The binder covers a mostly helical face of an Arm DNA-binding domain-containing protein from Lachnospiraceae, where aromatic and aliphatic side chains are bordered by charged ones. None of these designs has been made or assayed, so all structures and effects on binding are predictions.

Target sequence: MAVIKNNKTGMWEVRTYHKDLTGERKQKTKRGFAKKSEALEWERNFKLKEAQSISMSFKSFVDIYLTDLEPRIKRNTFLTKKHIIETKILPYFGKRKLDDIRTSDVIQWQNEIMKLKKDNGELFSPTYLKTIHNQLRSNHIYSL

Starting minibinder, 79 residues: DDRDEVREALRAVVKDSIPEKADDDTFREVLRLFREFRRRGLTGLALVLAIFVKAEYFERGDDNPAYQELMRVFDEYLQ

Here is the predicted structure of the unmutated complex.
């Protein structure tokens, strides 16, 4: 039972469980509601917010991801994926909490990666550039 | 526990979204999950998916129509 009355205080409290991104079950307790309806509303809002919010750092998430992935794929594939993450993702996002990342951050990251390639004299894939420039001619493809 | 579904979707997306050999089915699955995250208002998960896919295939270039559709949908979302 998630909503209970404390008979000593006459106040309501919420005890609820959630799993974090690591899969660990955690208990959250909130006390001091004068009315049951207030406790129920808090619980509903907490569950909605928890379902939509990821407060784990990107680095911590990557560590879990790589640990889970390593035994499931070929070693060379794993090392390649690890290298891409460590060189192209973590320098920009590693300390960010997942729920703090905004679309503007991703746009800036893409621009920095494109600029880095340009400065090093490397060219972006023709297909990548073609995707951006050829949308008008390929509209029927995008309408699928 | 309501949050288990979100965590399982994230594990599935990240676990399976960056295969060694990407094909049409891979890009379609990534697109489906990205749209599902957007529909649910799970912005952080949608962006994590986009970051992983873009970083993995950024330099490869791919004329695959499913890949091109995925990149178009990502770019529309980012605007």
């Amino acid at each position: 039972m998630a909503v209970i009355k404390n008979n000593k205080t006459g106040m309501w409290e919420v005890r609820t469980y959630h799993k974090d991104l690591t899969g660990e079950r955690k208990q959250k307790t909130k006390r001091g509601f004068a009315k049951k309806s207030e406790a129920l509303e808090w619980e509903r809002n907490f569950k909605l917010k928890e379902a939509q919010s990821i407060s784990m750092s990107f680095k911590s998430f990557v560590d879990i991801y790589l640990t889970d992935l390593e035994p499931r794929i070929k070693r060379n594939t794993f090392l390649t994926k690890k290298h891409i993450i460590e060189t192209k993702i973590l320098p920009y996002f590693g300390k960010r909490k997942l729920d703090d990342i905004r679309t503007s951050d991703v746009i800036q990251w893409q621009n920095e990666i494109m600029k880095l390639k340009k400065d090093n004299g490397e060219l972006f894939s023709p297909t990548y550039l073609k995707t951006i420039h050829n949308q008008l001619r390929s509209n029927h493809i995008y309408s699928l | 526990d309501d949050r288990d579904e979100v965590r399982e979707a994230l594990r599935a997306v990240v676990k399976d979204s960056i295969p060694e050999k990407a094909d049409d089915d891979t890009f379609r699955e990534v697109l489906r999950l990205f749209r599902e995250f957007r529909r649910r208002g799970l912005t952080g998960l949608a962006l994590v998916l986009a970051i992983f896919v873009k970083a993995e295939y950024f330099e490869r270039g791919d004329d695959n129509p499913a890949y091109q559709e995925l990149m178009r949908v990502f770019d529309e979302y980012l605007q």

Target residues are labelled as such, and all others belong to the binder. Initially, helix 3 lays L47, V48, I51, F52 and A55 on the nonpolar patch, with helices 1 and 4 alongside. Each mutant is built on and compared with the baseline, the best design up to that point.

V48R/F52Y/K54E is predicted to be very harmful. In the baseline, V48 and F52 rest on target F58, and K54 hydrogen-bonds to target Q110. The mutant has no reliable bound structure. Adding charge and a hydroxyl to a nonpolar patch could be responsible, as could the charge reversal at 54.

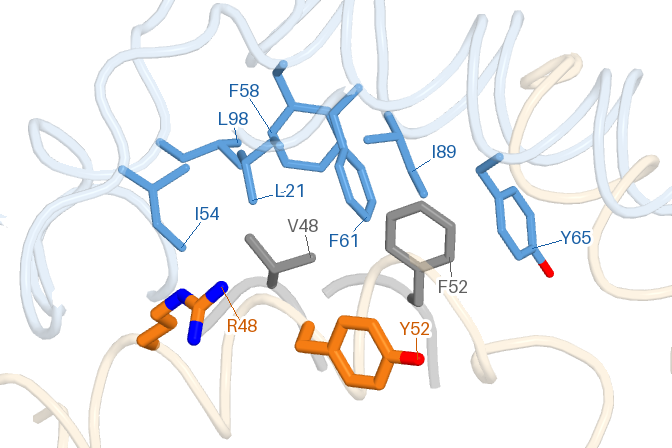
V48R and F52Y on the baseline pose near target F58, F61 and Y65, with old side chains gray, new ones orange and target residues blue. Here and below, any dashes link polar atoms that lie close in one sampled model; a bond that most other predictions lack is treated as absent in the text.

With R11F/R72Y, predicted binding is essentially unchanged. R11 only grazes target L21, T22 and G23, whereas F11 lies against target R72 in a shifted pose. On helix 4, the new tyrosine loses the arginine's faint contact with target Q135. Neither substitution removes a substantial interaction, which may explain the tolerance.

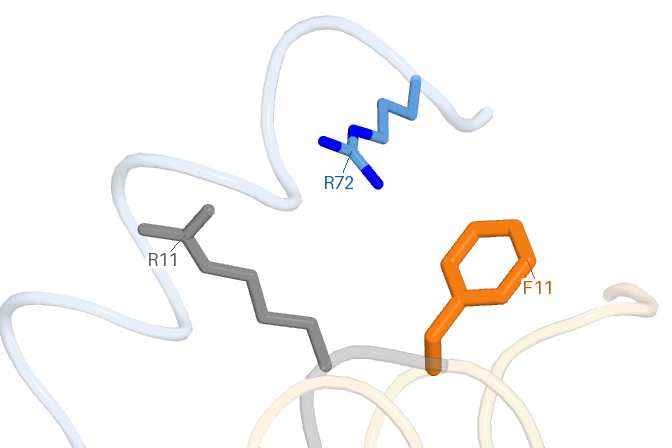
R11F beside target R72, with the old binder overlaid on the new pose.

R60L is favored by the calculation and becomes the baseline. The loop arginine hardly reaches target S125, while leucine packs on target I84. The binder shifts and E59 loses its salt bridge to target K88, but the new hydrophobic contact apparently outweighs this.

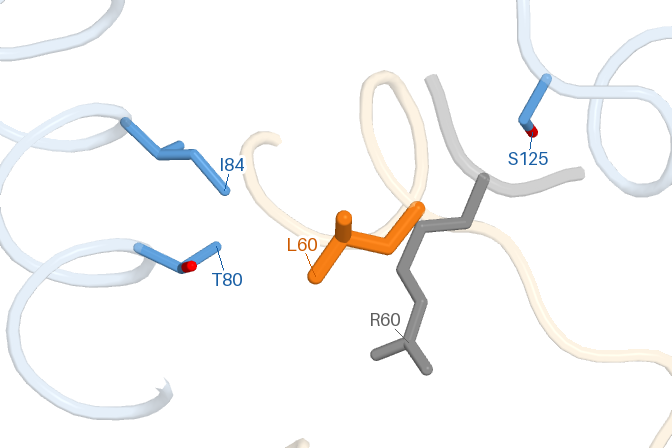
R60L with target T80, I84 and S125.

K54F is expected to hurt greatly. Lysine lies on target W109 and Q110 and donates a hydrogen bond to the latter, which phenylalanine cannot do. No dependable pose emerges, suggesting that this site needs a flexible chain with a polar tip.

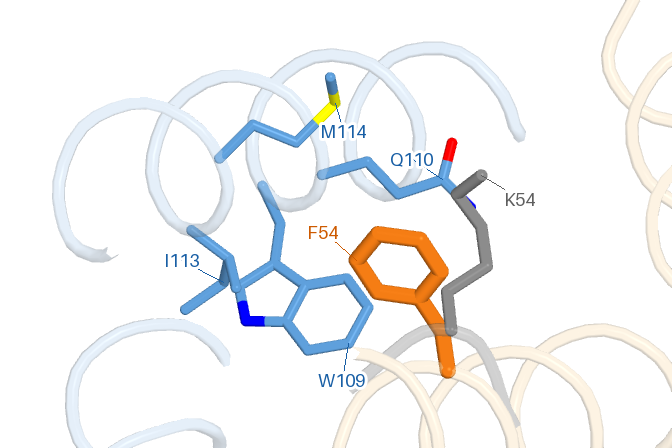
K54F with target W109, Q110, I113 and M114.

For V14A/F58R, predicted affinity is much lower. A14 still touches target Y65, as valine did. The binder's F58 ring packs on target W109, Q110 and Y128, but arginine merely brushes target I113. The pose changes, taking E59 and L60 off target I84. Loss of the ring is a plausible cause, although it is not tested separately.

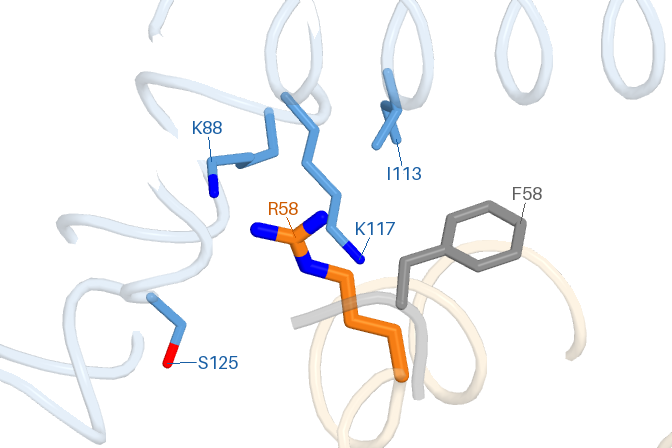
F58R near target K88, I113 and K117, with the old binder overlaid on the new pose.

I51T/Y57V/E59Q is strongly disfavored by the calculation. I51 normally sits among target F58, I89, F93, V106 and W109, a poor environment for threonine's hydroxyl. Valine cannot make Y57's hydrogen bond to target T131, nor glutamine E59's salt bridge to target K117. With no credible pose, these possible costs cannot be separated.

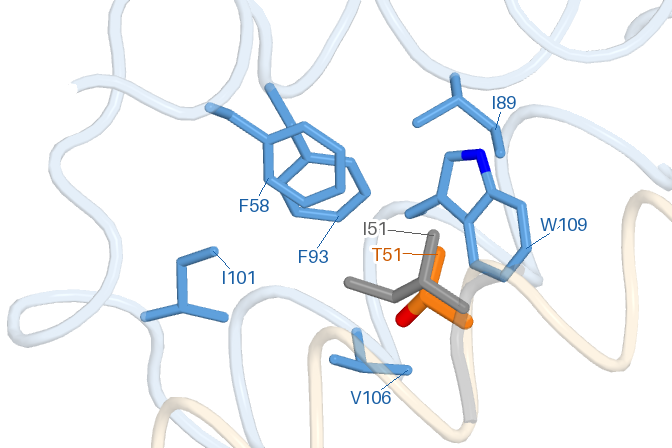
I51T on the baseline pose, among target F58, I89, F93, V106 and W109.

L60M/Y77E reduces predicted binding. L60 packs on target I84 and Y77 on target T103, and neither replacement keeps a stable contact. The shifted binder gains a backbone hydrogen bond from I18 to target K81, which seems too little compensation for the lost packing.

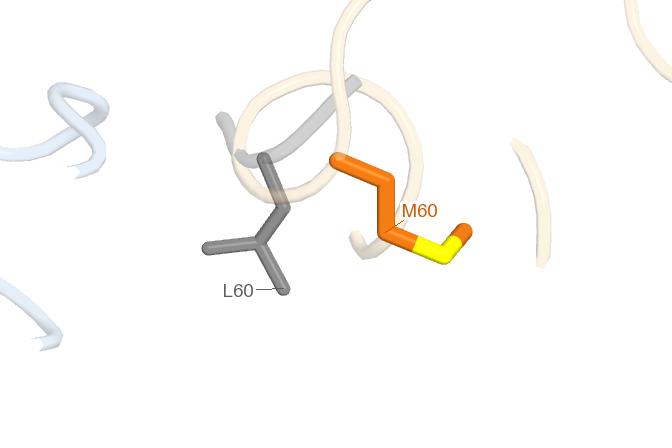
L60M, with the old binder overlaid on the new pose and no target residue close enough to draw.

V13L/I18T/L47N is predicted to be helpful, and all three substitutions are carried forward. The longer L13 reaches target F61 and Y65, where valine made no lasting contact. T18 rests on target R72 and I73, whereas isoleucine only skimmed target T77 and K81. N47 gives up some of leucine's packing but stays on target V106 and hydrogen-bonds to the backbone of target I101, a reasonable fit for the patch's rim. The pose also shifts, letting S17 hydrogen-bond to target Y65, so the gain cannot be assigned to one substitution.

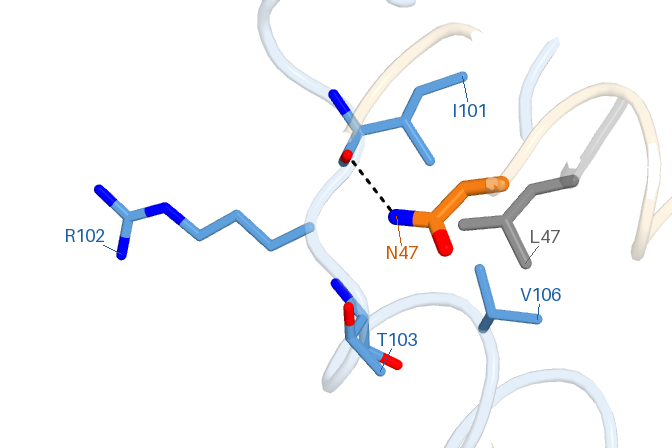
L47N with target I101, R102, T103 and V106.

On this baseline, K54F again lowers predicted affinity. The ring is now placed on target W109 and Q110, but lysine's hydrogen bond is gone. Helix 1 also moves, with R3 and R7 gaining contacts while L13 leaves target F61. Both results suggest that packing alone is insufficient at position 54.

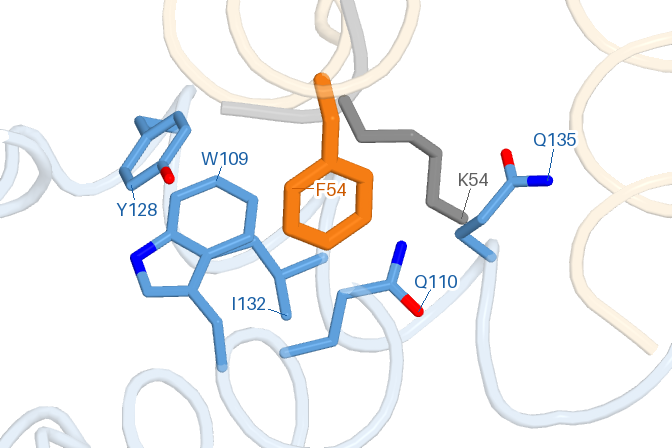
K54F with target W109, Q110, Y128 and I132.

P19H/L78V is predicted to be harmless, with no clear benefit, and the baseline is retained. Histidine loses proline's marginal contact with target R72 and I73. V78 keeps leucine's contact with target I107 and trades target V106 for T103. In the adjusted pose, N47 replaces Y77 as the hydrogen-bonding partner of target T103, so the exchanges may simply balance.

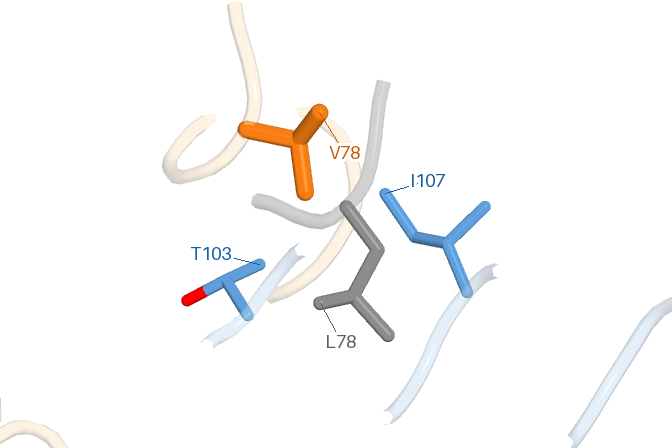
L78V beside target T103 and I107, with the old binder overlaid on the new pose.

With L13V/T18I/F58P, predicted binding is sharply reduced. The two reversions lose L13's contacts with target F61 and Y65 and T18's with target R72 and I73. F58 had packed on target Q110, I113 and M114 and made a backbone hydrogen bond to target K117; proline scarcely reaches target L129. Weakening both flanks probably explains the displaced pose.

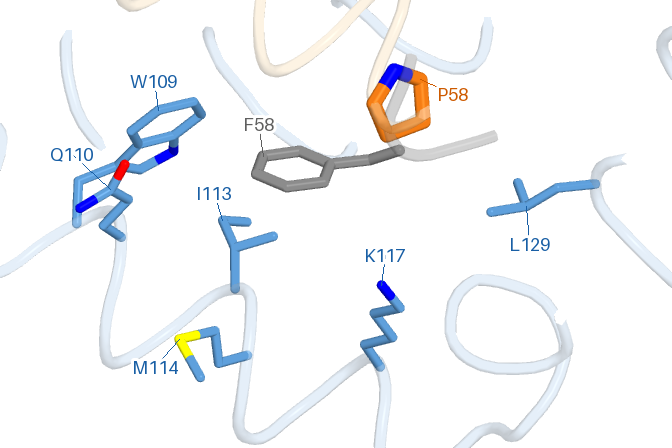
F58P with target Q110, I113, M114, K117 and L129.

The calculation heavily disfavors S17K/A55P/E56Q. K17 loses serine's contacts, including the hydrogen bond to target Y65. A55 fits against target I89 and W109, whereas proline, which tends to distort helices, ends up on target I84. Q56 replaces a salt bridge to target K81 with a backbone hydrogen bond. Disruption of helix 3 is a likely contributor, and L13 also leaves the target.

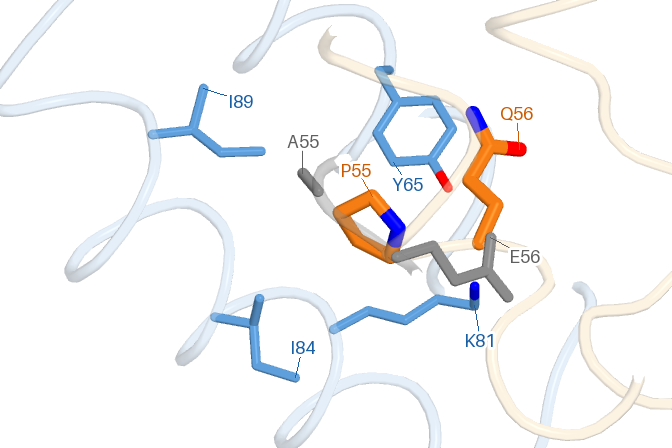
A55P and E56Q near target Y65, K81, I84 and I89, with the old binder overlaid on the new pose.

S17G/L42V improves predicted binding and is adopted as the baseline. Glycine gives up serine's hydrogen bond to target Y65 and only lightly touches target K74 and T77. Position 42 has no persistent contact before or after. These local contacts do not explain the gain. A more flexible loop may let helix 1 resettle, since R3 and R7 move onto target F61 as A9 and L10 leave it.

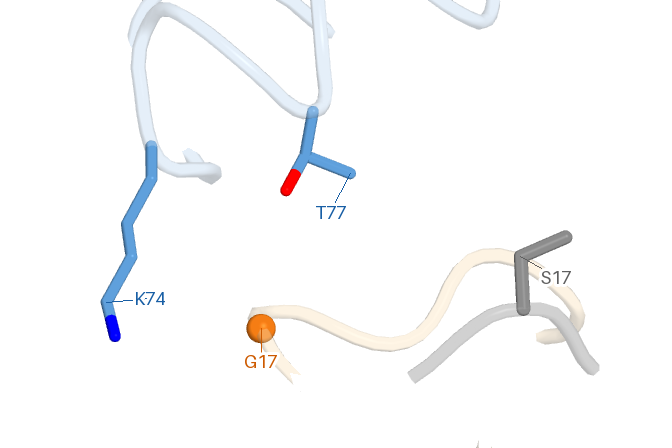
S17G near target K74 and T77, with the old binder overlaid on the new pose.

V6L/F58I is expected to hurt. L6 stays on target F61, like valine, but I58 replaces the ring's packing on target I113 and K117 with glancing contacts. The pose shifts and E8 loses its salt bridge to target R72. Position 58 may need an aromatic ring's reach, beyond hydrophobicity alone.

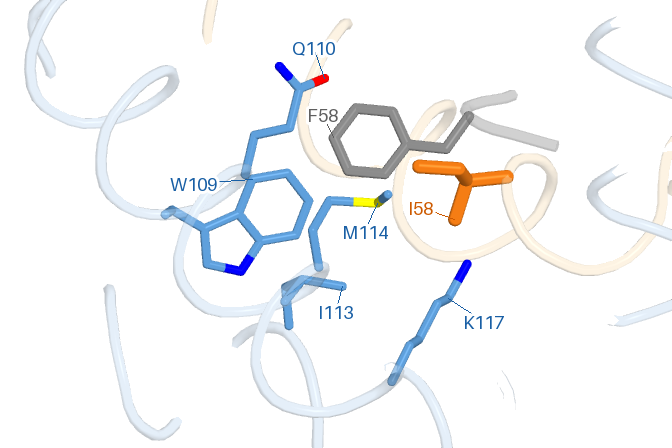
F58I with target W109, Q110, I113, M114 and K117.

Predicted affinity is lower for R3Y/L33I/A50I. Y3 keeps arginine's contacts with target M56, F61 and L98 but not S53. Position 33 remains out of contact, and I50 only approaches target V106. Indirect losses may matter more: R11 no longer hydrogen-bonds to the backbone of target I64 and Y65, and E56 loses packing on target K81.

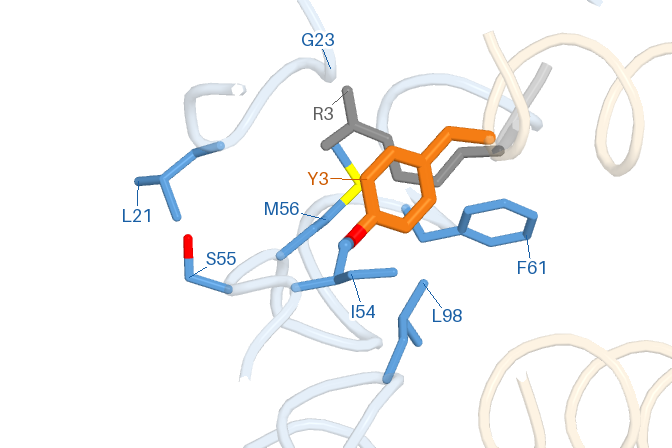
R3Y with target M56, F61 and L98.

V42K/G61E is predicted to be harmful. Neither loop position holds a contact with the target in either design, so direct interactions offer no explanation. The loops may alter how the helices sit, because E8 loses its salt bridge and R11 its hydrogen bonds to the target backbone.

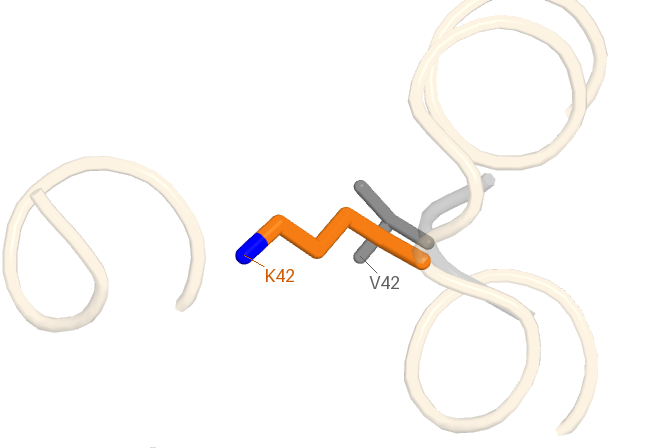
V42K, with no target residue close enough to draw.

R11Q/I51L/L78A greatly reduces predicted binding. Q11 still packs on target Y65, D68 and L69, and hydrogen-bonds to target R72 where arginine faced a like charge. However, it loses the salt bridge to target D68 and the backbone hydrogen bonds. L51 and A78 both lose target V106, and F52 leaves target F61. The penalty may be the sum of these losses.

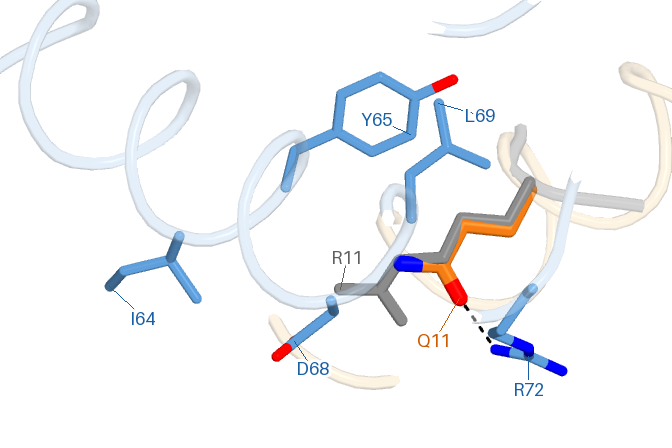
R11Q with target I64, Y65, D68, L69 and R72.

The best design carries V13L/S17G/I18T/L42V/L47N/R60L. Its predicted binding is much improved over the start, and its interface is modelled with confidence.

Final sequence: DDRDEVREALRALVKDGTPEKADDDTFREVLRLFREFRRRGVTGLANVLAIFVKAEYFELGDDNPAYQELMRVFDEYLQ

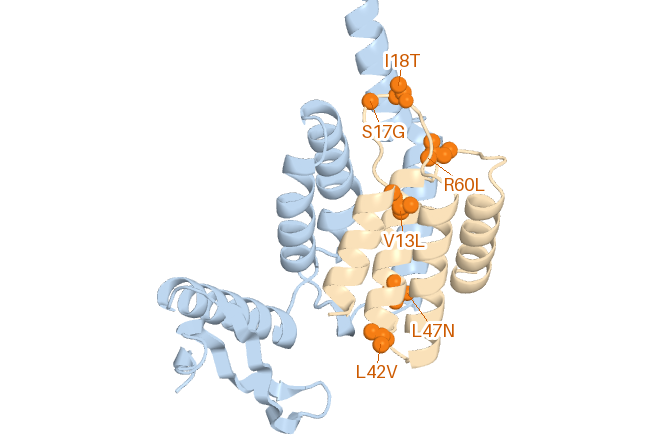
The final complex, with the target pale blue, the binder pale orange and side chains that differ from the start as orange spheres.

The predictions favor a nonpolar center on helix 3: V48, I51, F52 and a small A55, covering target F58, F61, I89, F93 and W109. Around it they favor lysine at 54 for target Q110, phenylalanine at 58 for target I113 and K117, and an acid at 56 for target K81. N47 bonds to the target backbone at the rim, while Y77 and a medium aliphatic residue at 78 cover target T103 and I107. Helix 1 extends the interface across target F61 and Y65, with E8 and R11 pairing with target R72 and D68 in the final pose. L13, T18 and L60 enter with predicted gains but are not among the final contacts, so their roles appear to depend on the pose.

The calculations argue against polar or charged groups in the center, proline within helix 3, removal of the ring at 58 and phenylalanine at 54. Only the last is tested in isolation, and the others are inferred from combined substitutions. Loop positions away from the target also deserve care, as changing them can disturb predicted contacts elsewhere.